# A minibinder against a Mucoraceae WD40 domain-containing protein

A phenylalanine at the very end of the target chain marked this site, its ring contacted by several parts of the starting binder. The target was an anaphase-promoting complex subunit 4 WD40 domain-containing protein from Mucoraceae, possibly a single domain of it, and its partner was an 88-residue minibinder. All structures and outcomes here were computed, and none was tested at the bench.

Target sequence: MIVSSNSGCFRSNSQKITAMAYSPPHLITAHANNTMEHYLVVSINGSLKIQFKQTLYGHTFRVDALAIDASKQRLVSGDRSGIKIWDLAAQSGECQATLENYTDQFNMPELPHAKINTIGFDEDKIVAILTLSKGPLIKSWSFDF

Starting binder: LLGPLHVEAIFEKKSNGEIEIHVRVYYDNKLLNEVTVTIPKSDSNTFVRVEVPVSLDGDDPVVVHVYVHYDPEDDDVSVDPKVVRRED

Modelled complex:
Amino acid sequence: MIVSSNSGCFRSNSQKITAMAYSPPHLITAHANNTMEHYLVVSINGSLKIQFKQTLYGHTFRVDALAIDASKQRLVSGDRSGIKIWDLAAQSGECQATLENYTDQFNMPELPHAKINTIGFDEDKIVAILTLSKGPLIKSWSFDF
Amino acid sequence: LLGPLHVEAIFEKKSNGEIEIHVRVYYDNKLLNEVTVTIPKSDSNTFVRVEVPVSLDGDDPVVVHVYVHYDPEDDDVSVDPKVVRRED
Repeated sequence: MIVSSNSGCFRSNSQKITAMAYSPPHLITAHANNTMEHYLVVSINGSLKIQFKQTLYGHTFRVDALAIDASKQRLVSGDRSGIKIWDLAAQSGECQATLENYTDQFNMPELPHAKINTIGFDEDKIVAILTLSKGPLIKSWSFDF
Repeated sequence: LLGPLHVEAIFEKKSNGEIEIHVRVYYDNKLLNEVTVTIPKSDSNTFVRVEVPVSLDGDDPVVVHVYVHYDPEDDDVSVDPKVVRRED
């Protein structure tokens, strides 16, 4: 019998994905172990190939939201504690910035329990939408101001 | 480079069906200003522009415009915060 388990490349593809984003050529998968993997999707001879580029470390909770701006080589990722910004052109695997969700719990006692539903951005800002029991919370961080 | 300004908008549905919107503007994690707006209970879409003036470092003042759209059919909110320089 030769169908034995192999750990390396199957582990990469068999990790439970908690979030995913694609903006050509960038594919980002987030996994149950709080890591993200960055792949480049390329067309070779009419076939799509997925090429692993790097693992992104730093989240301490499950990543539930991702957004990619491929034109700026930027990834924004969110877990329940906050948002991280990544330079996809870099090889360091380090995030550029971390934005905390819960700096003042006295005003929003549900905030540490909140889940990020959606992350978006434009040229001026990053926006996150979180769900609280009483209604949504929208947070926005400016790039220029 | 990430700037120091950030905006929070929290929506709270009151027991009487009204929606209370708290818009807070922070600079370097310090609250600069807060505006509260109440949307009465309605069966139709509601559009609100919340204006929050702020001073940055004591020089050129800016205002934060927060465009809010509440869709009562889906119980859904859309928010677009914009930072605008105040012109003389």

The binder's first strand ran antiparallel to the target between Lys134 and Ser142, joined to it by backbone hydrogen bonds. Its sixth strand met target Lys125, Ile138, Ser140 and the terminal Phe145.

## The paired strand and its neighbours

Trial 1 made Ala9→Ile in the binder's first strand and ranked higher than the starting design. The backbone hydrogen bond to target Ile138 remained, and the larger side chain now packed against that residue too. The added hydrophobic contact may have helped, even as binder Leu5 lost its backbone bond to target Ser142. The edit was carried forward.

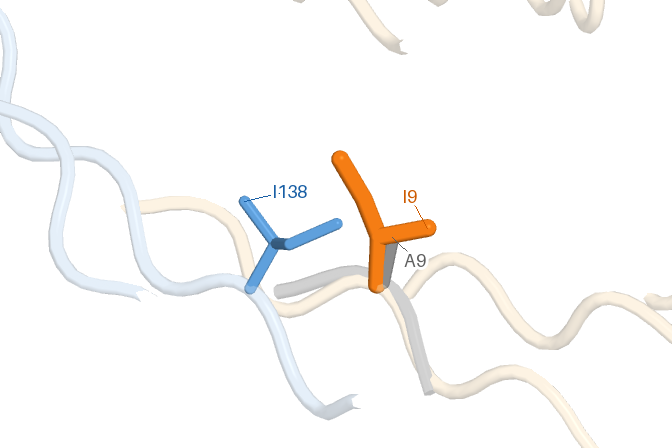
Ala9→Ile beside target Ile138, with the old side chain in gray, the new one in orange and the target in blue. Each close-up shows one of several predicted models, with close polar atoms joined by dashes; the description keeps to bonds found in a majority of the models.

In trial 2, His6→Phe, Glu8→Ala and Tyr26→His scored level with the best design so far and were dropped. Binder Phe6 kept target Trp141 and added Phe106 and Lys139, while second-strand position 26 traded target Thr103 for Phe106. Binder position 8 lost its salt bridge to target Lys139 and hydrogen bond to Thr103, so new packing perhaps offset lost polar contacts.

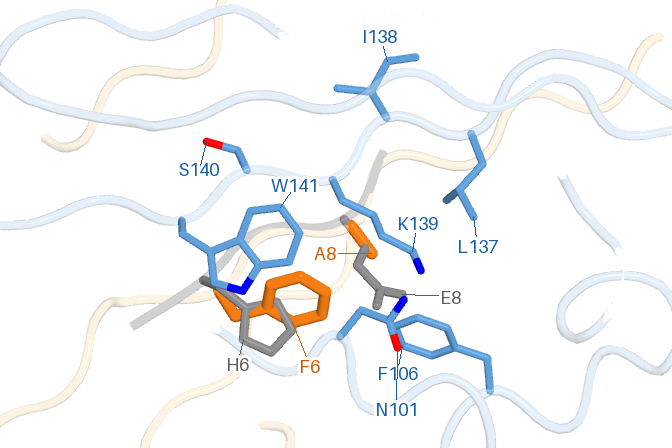
His6→Phe and Glu8→Ala with target Phe106, Lys139 and Trp141.

For Leu5→Val, His6→Leu and Pro81→Ile in trial 3, the predicted effect was positive. Binder Val5 still lay against target Phe145, but its backbone now bonded to Ser142 instead. Binder Leu6 touched target Trp141 and Lys139, whose ring and long aliphatic stem suit a nonpolar neighbour. In the sixth strand, position 81 lost a backbone hydrogen bond to target Lys125 and kept only glancing contacts. All three edits were retained, with none separately credited.

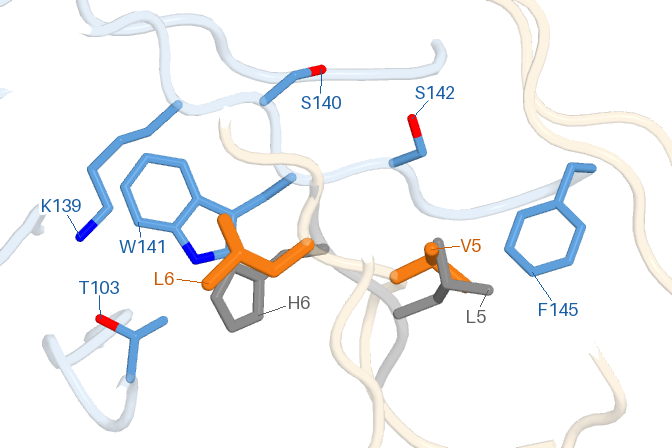
Leu5→Val and His6→Leu with target Lys139, Trp141, Ser142 and Phe145.

Trial 4 combined Pro4→Thr, Val7→Thr and Tyr26→Ile, and scored above the best design so far. Thr4, in the binder's opening loop, kept target Trp141 but left Phe143, and binder Thr7 preserved the backbone bond to target Ser140. Position 26 switched from target Thr103 to Tyr102, where binder Leu31 joined it, and binder Asp80 gained a salt bridge to target Lys125. Aliphatic packing around the tyrosine ring was one plausible benefit. The edits went forward together.

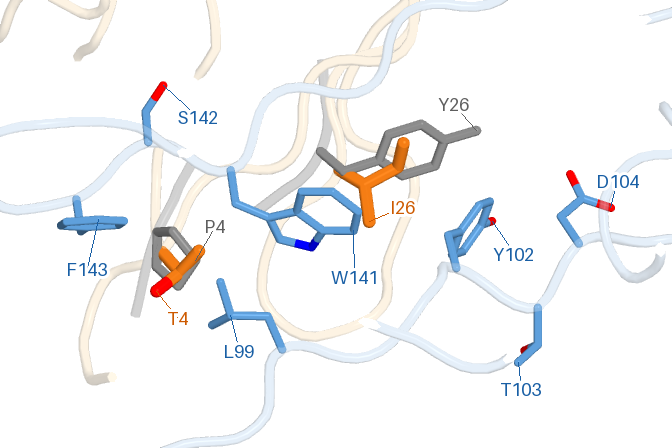
Pro4→Thr and Tyr26→Ile with target Tyr102, Thr103, Trp141 and Phe143.

Gly3→Asn, Thr7→Asn and Arg85→Val, in trial 5, were predicted to weaken binding. Binder position 3 still only grazed the target's tail, and position 7 kept its backbone bond. Sixth-strand Val85 packed against target Phe145 but could not supply arginine's hydrogen bond to its backbone. That loss may have mattered, although packing on target Trp141, Ser140 and Ser142 also diminished. The set was discarded.

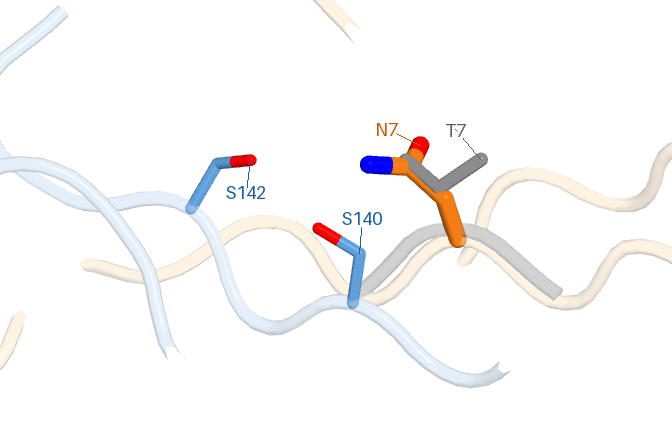
Thr7→Asn beside target Ser140 and Ser142.

Trial 6, Ile9→Met, left the ranking essentially unchanged. Methionine kept both the backbone bond and the packing with target Ile138, suggesting that a flexible hydrophobic chain served as well as a branched one. Binder Ile9 stayed.

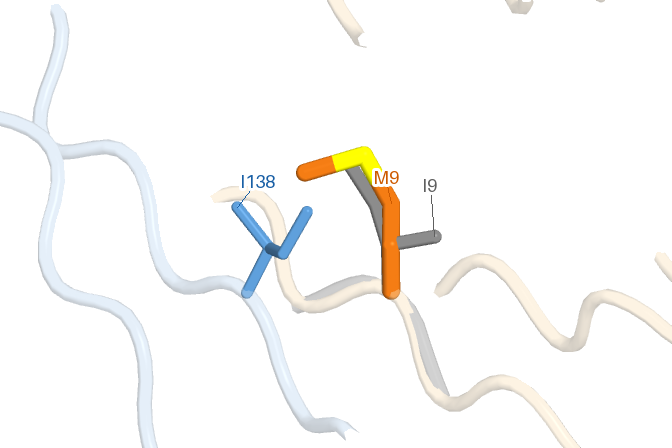
Ile9→Met beside target Ile138.

In trial 7, the first-strand edits Ile10→Leu, Phe11→Ile and Glu12→Val had a neutral predicted effect. Binder Leu10 reached target Leu137 as well as Met108, whereas binder Ile11 held target Pro136 but lost Ile138. Binder Val12 merely brushed target Lys134. Gains and losses in packing may have balanced, and none of the edits was kept.

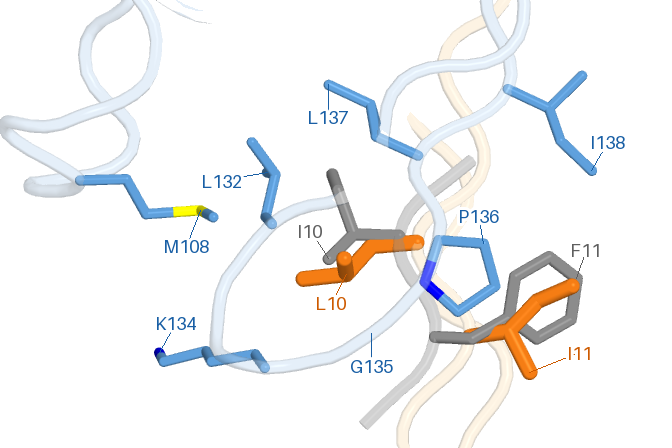
Ile10→Leu and Phe11→Ile with target Met108, Pro136, Leu137 and Ile138.

## The binder's amino terminus and the face near target Tyr102

Leu1→Ala, in trial 8, ranked alongside the best design so far and was not adopted. The leucine had only skimmed target Leu99, and alanine made no lasting contact, so there was probably little to lose.

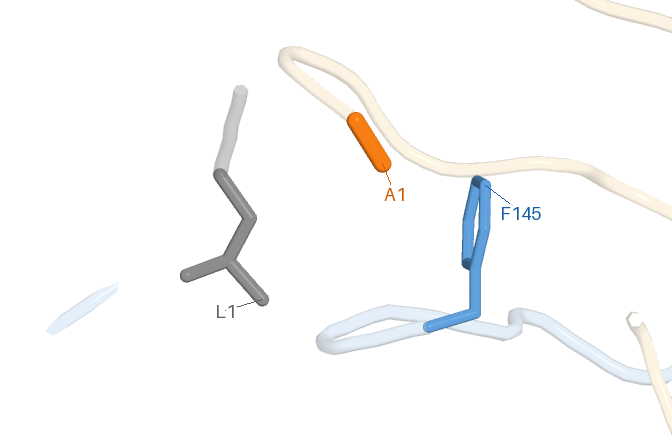
Leu1→Ala with target Phe145, the old binder laid onto the new pose.

Trial 9 made Leu1→Val, Glu8→Lys and Lys13→Tyr, and scored far below the best design so far. Previously, binder Glu8 had rested against target Lys139, while positions 1 and 13 had grazed target Leu99 and Lys134. The variant could not be placed reliably, leaving its contacts unknown. Repulsion between the new lysine and target Lys139 was a reasonable but unproven explanation. The edits were dropped.

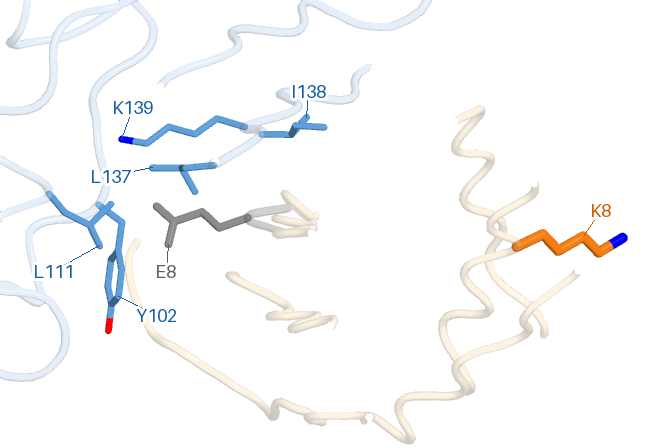
Glu8→Lys with target Tyr102, Leu137 and Lys139, the variant laid onto the earlier design's pose.

With Leu1→Lys, Leu31→Ile and Val79→Ala, trial 10 ranked about the same and was set aside. Binder Lys1 found no steady partner, and third-strand Ile31 preserved the packing on target Tyr102. The smaller Ala79, in the sixth strand, nearly lost touch with target Ile138. New contacts from binder Arg24 to target Tyr102 and from binder Val77 to target Pro136 perhaps compensated.

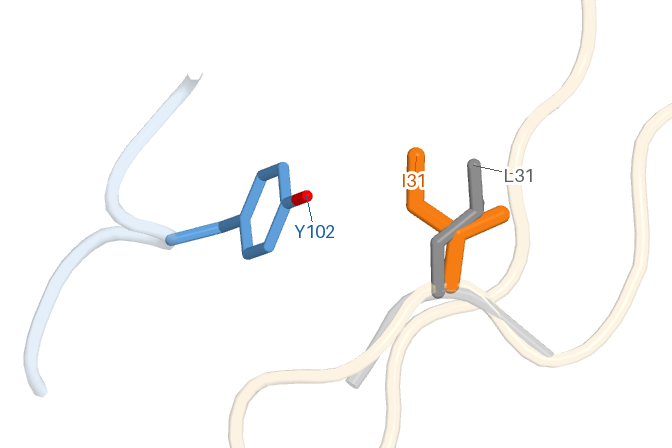
Leu31→Ile beside target Tyr102.

For Glu8→Asp, Ile26→Trp and Leu31→Asn in trial 11, the predicted effect was negative. Binder Asp8 gained a salt bridge to target Lys139 and packing on Leu137. However, the binder's bulky Trp26 met target Thr103 instead of Tyr102, and its polar Asn31 lost steady contact. Removing the aliphatic cover from target Tyr102 plausibly outweighed the new charge pair, and the set was rejected.

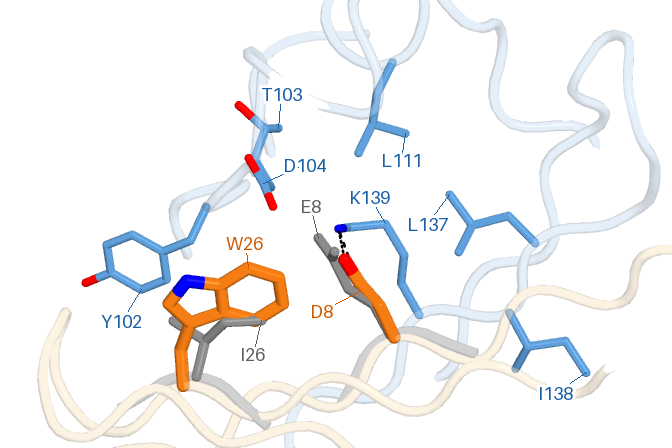
Glu8→Asp and Ile26→Trp with target Tyr102, Thr103, Leu137 and Lys139.

## Along the target from Lys134 to Phe145

Trial 12 introduced Glu12→Tyr, Val79→Leu and Arg85→Leu, and ranked far lower than the best design so far. Binder positions 12 and 79 still touched target Lys134 and Ile138 respectively, but position 85 lost both its hydrogen bond and its packing with target Phe145. As in trial 5, losing the arginine was a likely contributor, though the larger side chains at the other positions could also have cost something. Nothing was carried forward.

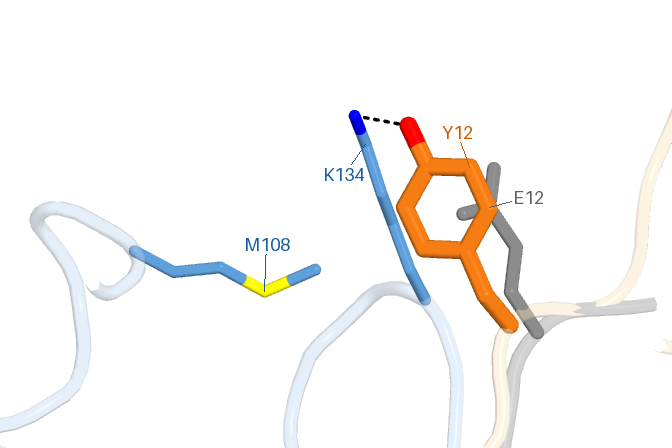
Glu12→Tyr with target Met108 and Lys134.

Ile9→Val, Phe11→Val and Val35→Ala made no clear difference in trial 13 and were not retained. Both new valines kept their backbone bonds but stopped packing against target Ile138, while third-strand position 35 had no steady target contact in either form. The contacts did not explain this tolerance, which cautioned against attributing trial 1 wholly to packing on target Ile138.

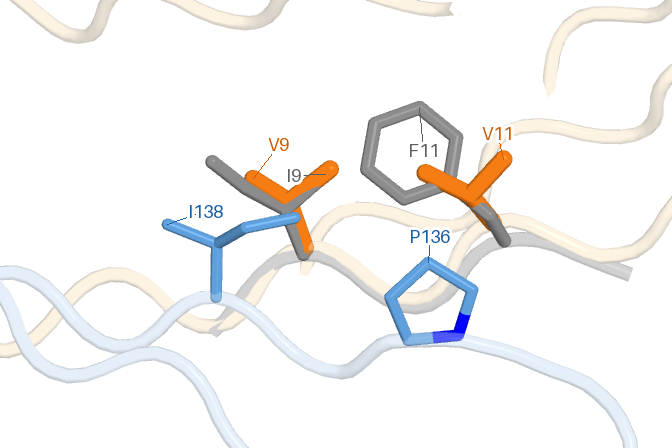
Ile9→Val and Phe11→Val beside target Pro136 and Ile138.

## The flanks of the paired strand

In trial 14, Asn29→Leu scored on a par with the best design so far. This binder loop position stayed at the fringe, in light contact around target Asn101 and Tyr102, where leucine apparently found little to bury itself against. Binder Leu31 lost target Tyr102 and binder Asp80 lost its salt bridge, without evident cost. The asparagine stayed.

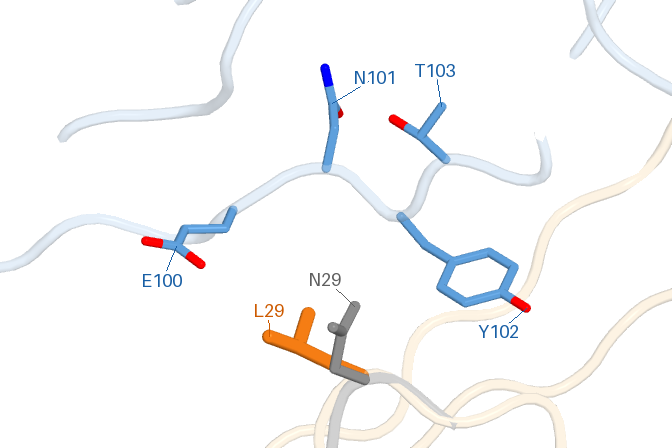
Asn29→Leu with target Glu100, Asn101, Tyr102 and Thr103.

Trial 15 brought Val5→Met, Glu8→Tyr and Ile10→Val, which together were predicted to weaken binding. Binder Met5 kept the contacts of valine, and binder Tyr8 spread across target Thr103, Met108, Leu137 and Lys139. The shorter Val10 lost target Met108, and binder Leu31 again left target Tyr102. The ring's wider reach may not have repaid the lost packing and the missing negative charge near target Lys139. The edits were discarded.

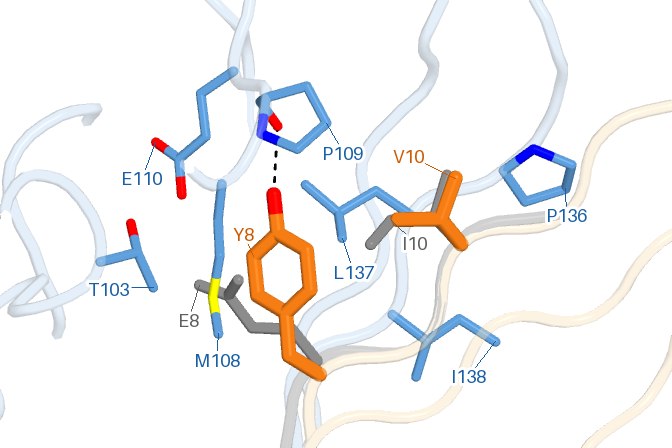
Glu8→Tyr and Ile10→Val with target Thr103, Met108, Pro136 and Leu137.

The predicted effect of His22→Tyr in trial 16 was neutral. Neither ring at this second-strand position made steady contact with the target, which probably explained the indifference, and histidine remained.

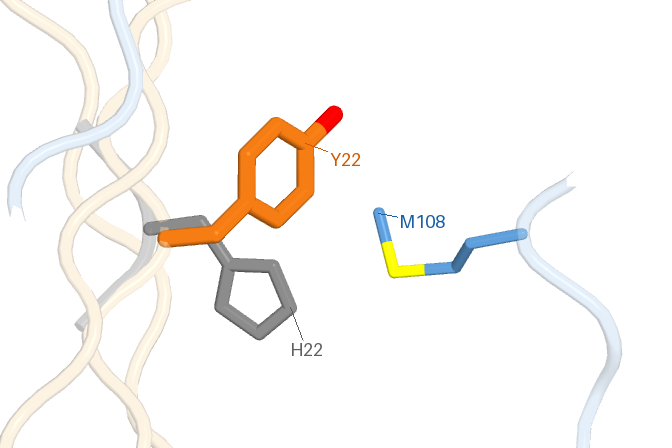
His22→Tyr with target Met108.

Trial 17 grouped Phe11→Ile, Glu12→Val and His22→Tyr, and roughly matched the best design so far. Binder Ile11 kept its backbone bond and packing with target Pro136 while giving up Ile138. Binder Val12 lay against target Lys134, and position 22 remained unengaged. Neither the ring at 11 nor the charge at 12 seemed essential, but the edits were not adopted.

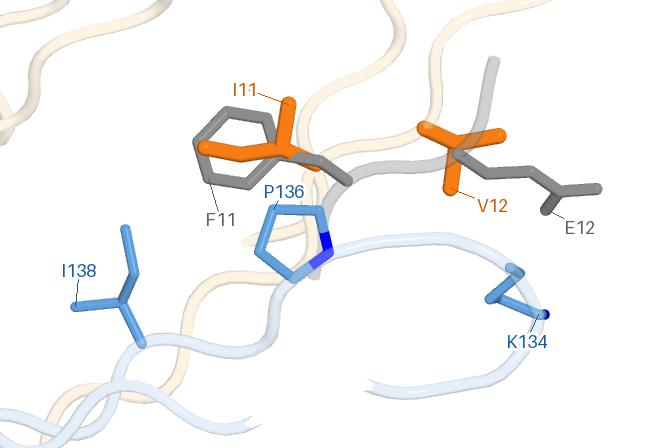
Phe11→Ile and Glu12→Val with target Lys134, Pro136 and Ile138.

Ile81→Leu, in trial 18, scored about the same as the best design so far. Both isomers packed against target Ser140 from the sixth strand, suggesting that the branch point mattered little. Isoleucine was kept.

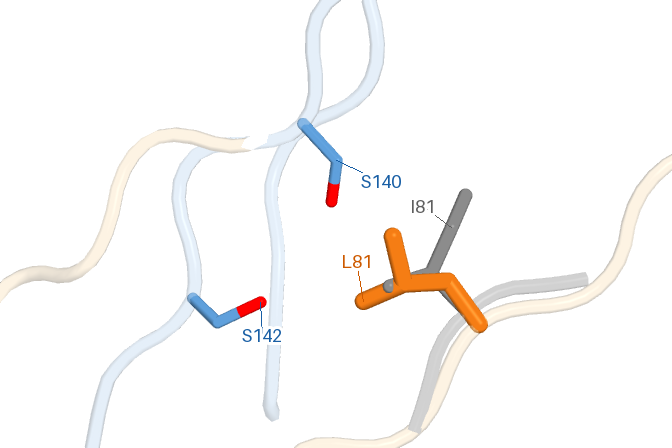
Ile81→Leu beside target Ser140 and Ser142.

## The whole interface

The overall best was the design from trial 4, which ranked far higher than the start and had a confidently predicted interface. It carried Pro4→Thr, Leu5→Val, His6→Leu, Val7→Thr, Ala9→Ile, Tyr26→Ile and Pro81→Ile.

Final binder: LLGTVLTEIIFEKKSNGEIEIHVRVIYDNKLLNEVTVTIPKSDSNTFVRVEVPVSLDGDDPVVVHVYVHYDPEDDDVSVDIKVVRRED

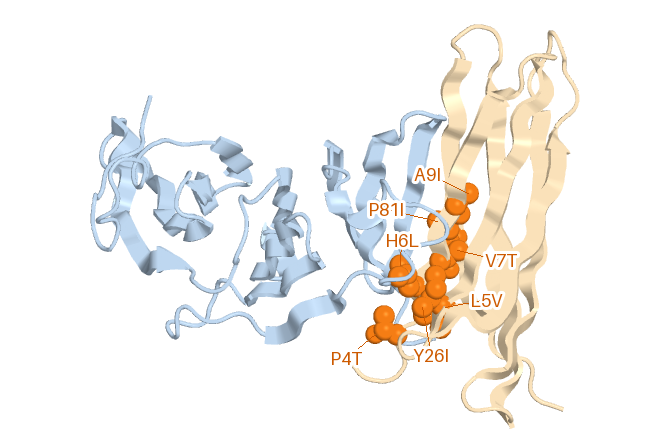
The final complex, with the target in pale blue, the binder in pale orange and the side chains that differ from the start as orange spheres.

The predictions favored a binder strand paired through the backbones of positions 5, 7, 9 and 11 with target Ser142, Ser140, Ile138 and Pro136. At binder position 9 they preferred a hydrophobic side chain larger than alanine, while position 11 accepted aromatic or branched aliphatic ones. The favored design also set aliphatic residues against the target's rings: position 5 on Phe145, position 6 on Trp141 and Tyr102, and positions 26 and 31 on Tyr102. Around this packing, binder Glu8 lay against target Lys139, binder Arg24 and Asp80 formed salt bridges with target Asp104 and Lys125, and binder Arg85 hydrogen-bonded to the backbone of target Phe145.

The warnings all came from combined edits, so each remained tentative. The predictions disfavored designs that replaced binder Arg85 with an aliphatic residue, put lysine or tyrosine at position 8, or paired a bulky ring at 26 with a polar side chain at 31.